# Mutations in a minibinder against a Kitasatospora DUF4253 protein

The target is a DUF4253 domain-containing protein from Kitasatospora.

Target sequence: MGYHGWWMLGVVPDGAAAAVRWPGRPAGAAASLAWWREHPGADRERLRVLFESWGHEEGEEEQLDETRWELLRMLEGRPEQERWAFGVRKAFPFHALAFALGPDGVERLPGWAGEFVWDAGQVRERLPEVEAVLGVTGAAREAAFGRAAEWLAGVGDGDGQVAELFEEPLRVLRAAARAGEGAMGVEMVF

Starting binder sequence: MSDEEKFIKTVKELKKELDSLPNSSPSAFEILLEILKTIRDYFIKHGLPLSSFRDFLQYFAKL

Predicted complex (target, then binder):
Amino acid sequence: MGYHGWWMLGVVPDGAAAAVRWPGRPAGAAASLAWWREHPGADRERLRVLFESWGHEEGEEEQLDETRWELLRMLEGRPEQERWAFGVRKAFPFHALAFALGPDGVERLPGWAGEFVWDAGQVRERLPEVEAVLGVTGAAREAAFGRAAEWLAGVGDGDGQVAELFEEPLRVLRAAARAGEGAMGVEMVF
Amino acid sequence: MSDEEKFIKTVKELKKELDSLPNSSPSAFEILLEILKTIRDYFIKHGLPLSSFRDFLQYFAKL
Repeated sequence: MGYHGWWMLGVVPDGAAAAVRWPGRPAGAAASLAWWREHPGADRERLRVLFESWGHEEGEEEQLDETRWELLRMLEGRPEQERWAFGVRKAFPFHALAFALGPDGVERLPGWAGEFVWDAGQVRERLPEVEAVLGVTGAAREAAFGRAAEWLAGVGDGDGQVAELFEEPLRVLRAAARAGEGAMGVEMVF
Repeated sequence: MSDEEKFIKTVKELKKELDSLPNSSPSAFEILLEILKTIRDYFIKHGLPLSSFRDFLQYFAKL
């Protein structure tokens, strides 16, 4: 009966990034990451408040809602291997990934807070960096997955498959790169 | 039943179905798209501004 935050990713035509109005990172993004770096011991409640502040200005959010609609329409009819969605009860999935990665990892991911639109050139050029951030192995993987699971358990969604938060975005971006197409991500409440 | 009542009922049924699925099943993706399509079609039919989409999703999340 409660809501879920959904992170939805997919392959879009190369022209999608030029066809939509994407505002980029919100003005407060750099300040929020700087605060987080200065407070490495911040507890879960403080980080929850920080992550929930990761929005755009009111006017930009209104425009972004229209852009999210346009991008999601482009996913209709896409094959399953070219799209992915992940839902979390009463929270957004990206926050679990953010908790796992810390401010440096979040800063290196596409767009802001899980939301982006890239053309084919950007996908090709930037995928290696996303591989470096999300493609953790060994002890680093165990630590990152443990932190993501800790976050999800804290919001009461302990059944979530944390591996998907790292692996599925890479799968979608790799599919976009192979197809010579763009990629998108949005977060929405359902 | 009014158009509005039919719309709300449809969206509630899709939400209930969505909540019964695993966090990331391919079926969940299809239901998410169907919810969005249902909302878009209703807004267009009734001349509602798509800028109200966020407010409706917040209302929807509480259904």

All structures, and all judgments of whether a mutation strengthens, weakens or preserves binding, are computed rather than measured.

## F29→W

In the binder's second helix, F29 rests against target M8, L75, R83, W84 and A85. Introducing F29→W has no appreciable predicted effect on binding. Tryptophan keeps these partners and adds target L72, suggesting room for a larger ring but little reward for it. The starting design remains the parent sequence, which is replaced only when a mutation improves on it.

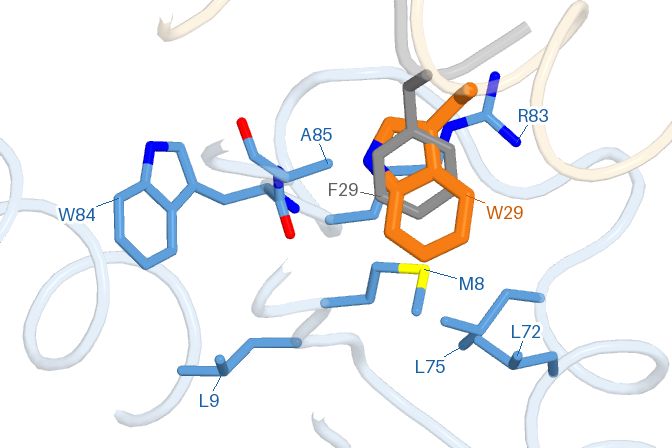
F29→W beside target M8, L75, R83 and W84, with the old side chain gray, the new one orange and target residues blue. These views use one predicted model apiece and draw its polar contacts as dashes; the text counts only contacts that most of the models share.

## F60→M

Binder F60, in the third helix, lies against target F190. The F60→M design's modelled binding parallels that of the parent sequence. Methionine preserves the contact, so an aromatic ring appears unnecessary here.

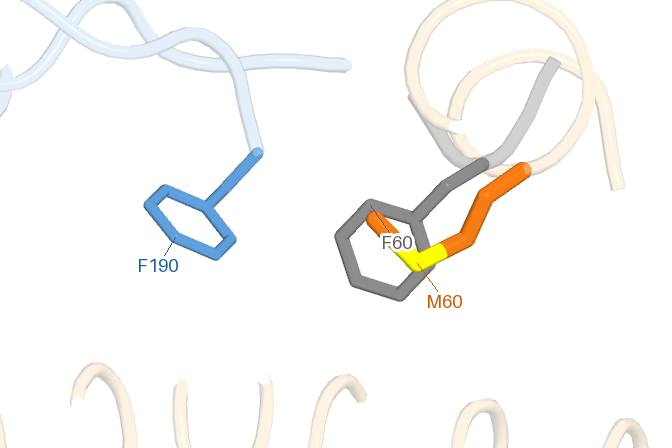
F60→M with target F190.

## L36→I

L36, in the binder's second helix, meets target L72, M188 and F190. The computed verdict on L36→I is neutral. Isoleucine trades target M188 for W69, plausibly an even exchange of hydrophobic contacts.

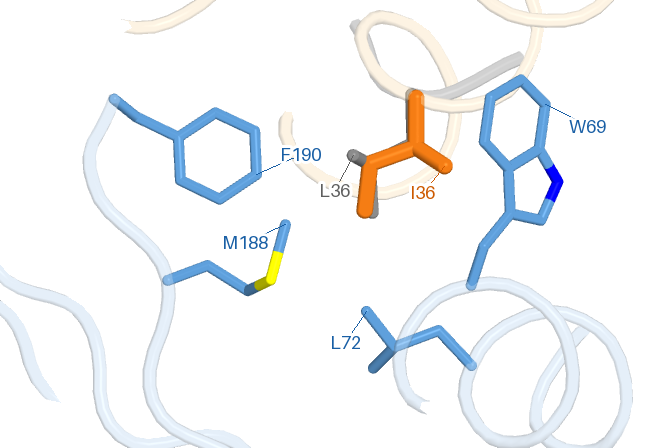
L36→I with target W69, L72, M188 and F190.

## S51→K

Binder loop residue S51 only grazes target E62. With S51→K, the target is predicted to find an equally tight partner. Lysine brushes target E62 and E66 but forms no salt bridge, which may explain why the complementary charge adds nothing.

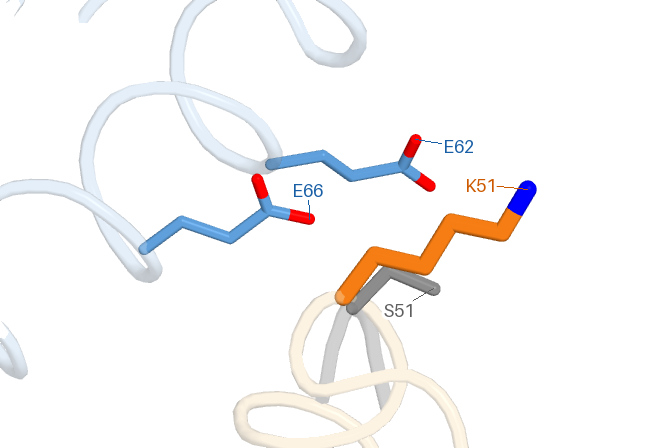
S51→K with target E62 and E66.

## K15→R

From the binder's first helix, K15 hydrogen-bonds to the backbone of target G2. The K15→R design is expected to bind about as well as the parent sequence. Arginine loses the bond and only skims target G2 and F190, suggesting that this bond contributes little.

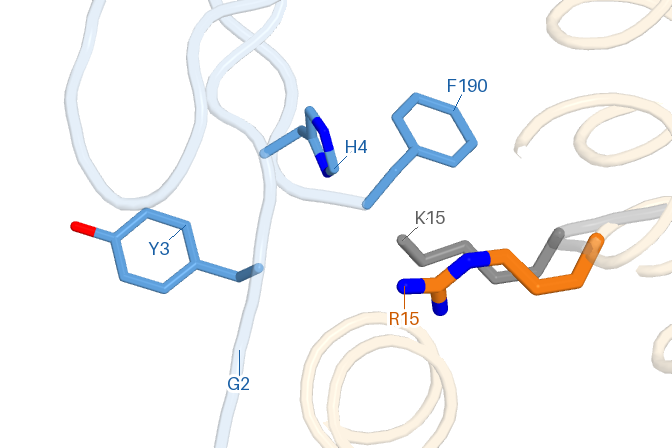
K15→R with target G2, Y3, H4 and F190.

## F29→V

Binder F29 spans target M8, L75 and R83 through A85. Introducing F29→V leaves predicted binding essentially unchanged. Valine gives up target M8 and L75, and binder L33 and F60 also lose contacts. Meanwhile, binder S24 gains hydrogen bonds to target W84 and A85, and binder K15 reaches target M1. These adjustments may offset the missing ring.

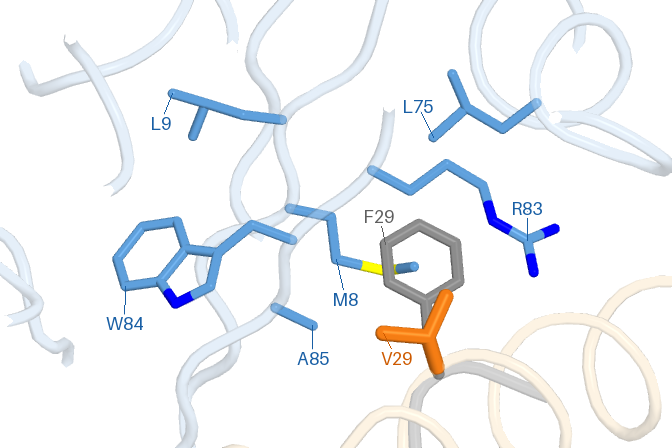
F29→V with target M8, L75, R83, W84 and A85.

## A61→D

Near the end of the binder's third helix, A61 touches target Y3. The A61→D design matches the parent sequence in predicted binding. Aspartate keeps the contact and hydrogen-bonds to that tyrosine's backbone, a gain perhaps cancelled by the cost of stripping water from a charge.

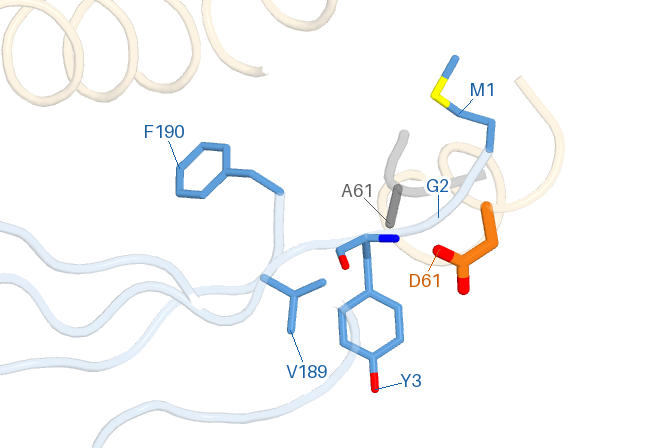
A61→D with target G2, Y3, V189 and F190.

## E30→A

E30, in the binder's second helix, forms a salt bridge with target R83. Computation judges E30→A inconsequential. Alanine scarcely reaches the arginine, so the bridge seems dispensable, as ion pairs competing with water often are.

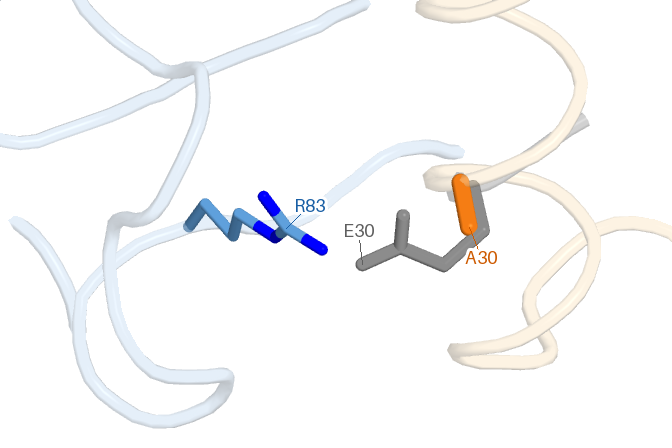
E30→A with target R83.

## L18→Y

L18, in the binder's first helix, sits against target W6. With L18→Y, the target is predicted to find a far looser partner, and the mutation is discarded. No reliable bound arrangement emerges, so contacts cannot explain the loss. One possibility is that tyrosine's rigid ring and hydroxyl do not fit the space leucine fills.

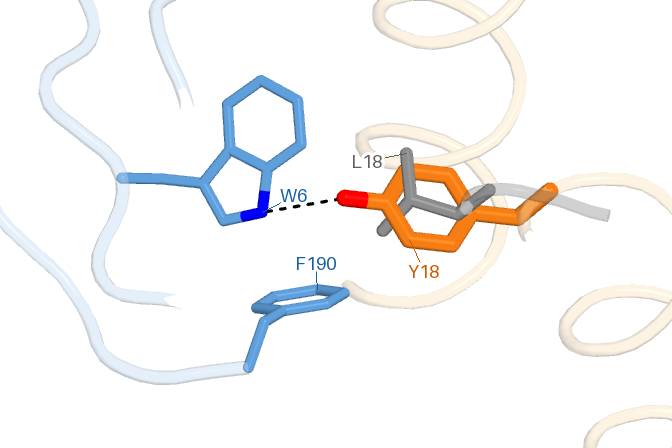
L18→Y with target W6 and F190.

## F60→Y

The ring of binder F60 leans on target F190. The F60→Y design should, by prediction, bind about as well as the parent sequence. Tyrosine makes no persistent target contact, which, together with the methionine result, suggests that this position matters little.

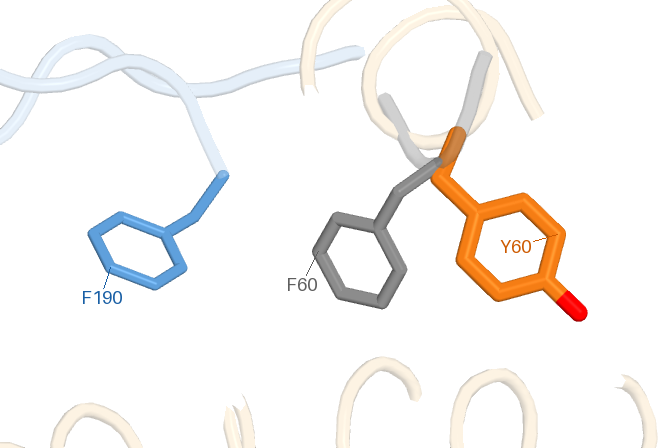
F60→Y with target F190.

## I35→V

I35, in the binder's second helix, also contacts target F190. Introducing I35→V improves predicted binding, and this design becomes the parent sequence. Valine still touches F190, and binder V11, L18 and L57 now join it, while binder L36 loses that contact. Removing one carbon may let the target's ring settle among all three binder helices.

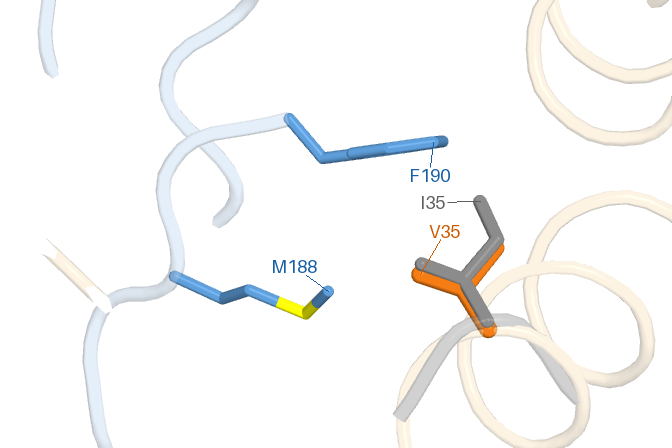
I35→V with target M188 and F190.

## S24→F

Binder loop residue S24 touches target F86 and hydrogen-bonds to target E164. The S24→F design underperforms the parent sequence in modelled binding and is dropped. Phenylalanine contacts target F86, Q161 and E164 but cannot form the hydrogen bond, and binder R54 loses its packing against target D65. A small hydroxyl probably suits this partly polar site better than a ring does.

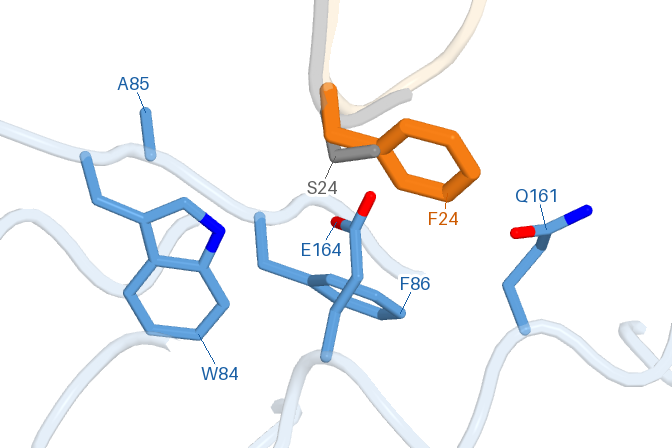
S24→F with target F86, Q161 and E164.

## K62→R

K62, at the tip of the binder's third helix, has no lasting contact with the target. The computed effect of K62→R is negligible. Arginine likewise stays clear, so the exchange probably just replaces one exposed positive charge with another.

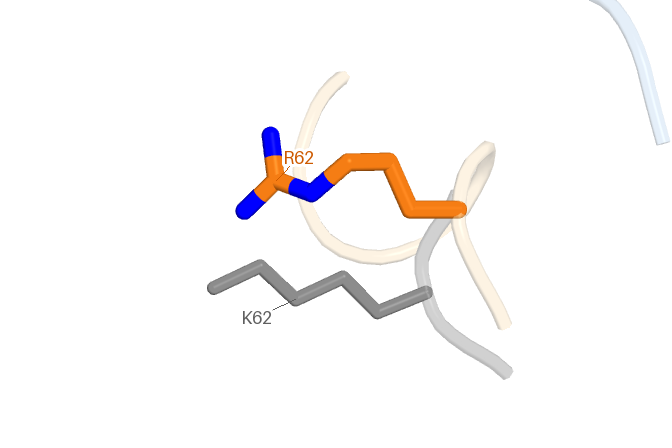
K62→R, with no target residue near enough to be drawn.

## E30→A with V35 present

In the parent sequence carrying V35, binder E30 still pairs with target R83. With E30→A, the target is predicted to find much the same partner. Alanine again makes only glancing contact, supporting the view that the salt bridge is optional.

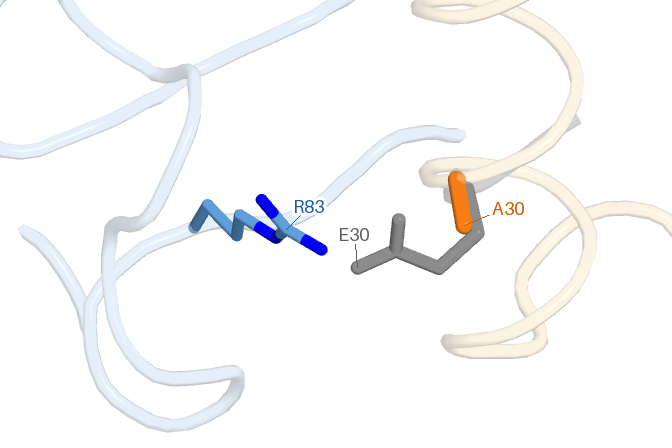
E30→A with target R83.

## N23→D

Binder loop residue N23 lies against target G87, hydrogen-bonding to its backbone through both main chain and side chain. The N23→D design is expected to bind less tightly than the parent sequence and is not kept. The main-chain bond survives, but aspartate lacks the amide donor needed for the other. It also brings a negative charge near target D157, which probably adds repulsion.

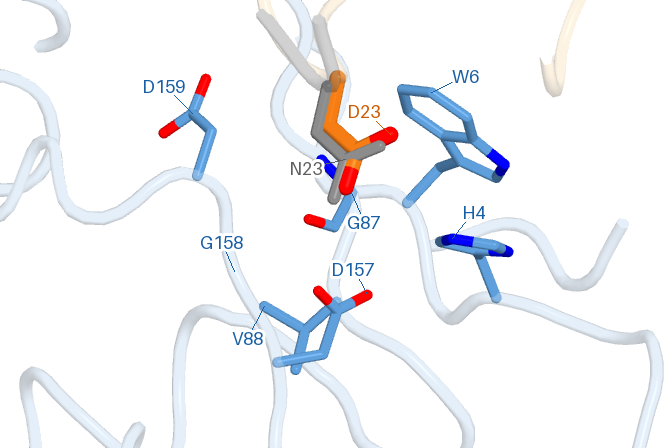
N23→D with target G87, V88, D157 and D159.

## N23→F

The side-chain amide of binder N23 donates a hydrogen bond to the backbone of target G87. Introducing N23→F impairs predicted binding, so asparagine stays. Phenylalanine keeps the main-chain bond and reaches target F86, D157 and G160. Elsewhere, binder V11 and K15 leave target F190, although binder L36 and A61 gain contacts. Both replacements at position 23 lose the side-chain bond, making that a likely shared cause.

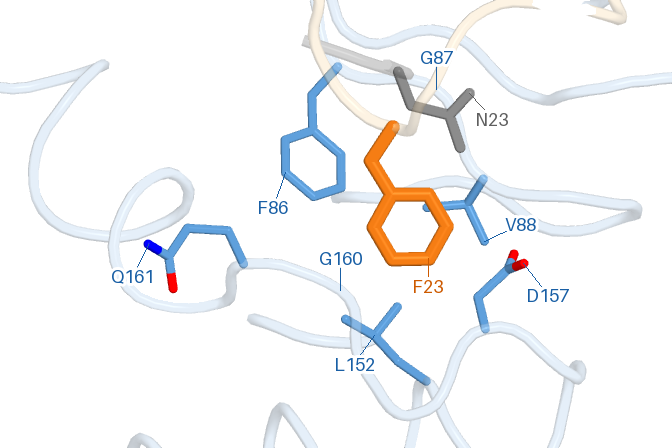
N23→F with target F86, G87, D157 and G160.

## A61→L

In the current parent sequence, binder A61 makes no consistent target contact. The A61→L design outperforms it in predicted binding and takes its place. Leucine reaches target Y3, V189 and F190, probably burying hydrophobic surface that alanine is too short to cover. Aspartate brought no gain here in the starting design, which is consistent with a preference for nonpolar bulk.

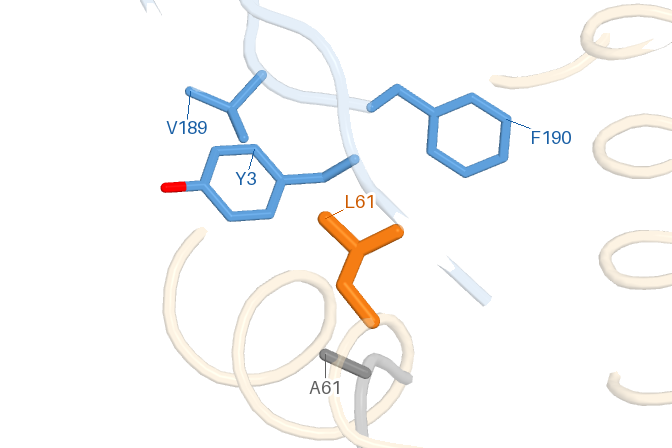
A61→L with target Y3, V189 and F190.

## K62→R with V35 and L61 present

Beside the new leucine, binder K62 still has no stable target contact. The computed verdict on K62→R is again neutral, and lysine is retained. Arginine finds no partner on the target either, which presumably explains the indifference.

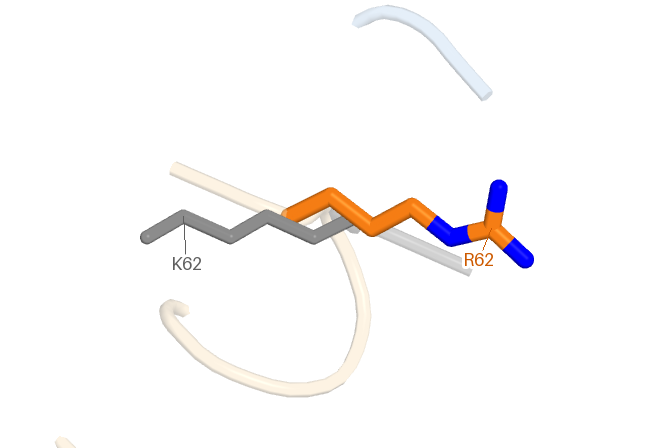
K62→R, with no target residue close enough to show.

## The resulting design

The best design carries I35→V and A61→L. It is predicted to bind far better than the starting design, with a confidently modelled interface.

Final binder sequence: MSDEEKFIKTVKELKKELDSLPNSSPSAFEILLEVLKTIRDYFIKHGLPLSSFRDFLQYFLKL

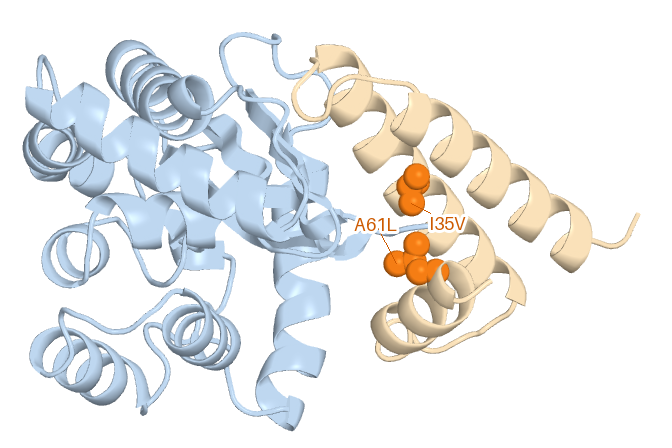
The whole final complex, with the target pale blue, the binder pale orange and the side chains changed by I35→V and A61→L as orange spheres.

## What the predictions favor

The predictions favor a well-fitted hydrophobic cradle around the target's terminal F190, formed mainly by binder V11, L18, L32, V35, L57 and L61. Position 35 does better with valine than with the larger isoleucine, while position 61 benefits from a leucine long enough to reach target Y3 and V189. Position 18, which also meets target W6, favors leucine, and tyrosine should be avoided there.

The binder loop calls for small polar side chains: asparagine at 23 for the backbone of target G87 and nearby D157, and serine at 24 for target E164. Phenylalanine at either position, or aspartate at 23, weakens predicted binding.

Binder positions 29 and 36 extend the hydrophobic interface but tolerate the nonpolar alternatives tried. The mutations at 15, 30, 51, 60 and 62 make little predicted difference. Overall, the models favor keeping the loop's hydrogen bonds and refining the fit around target F190 over simply adding charges or larger rings.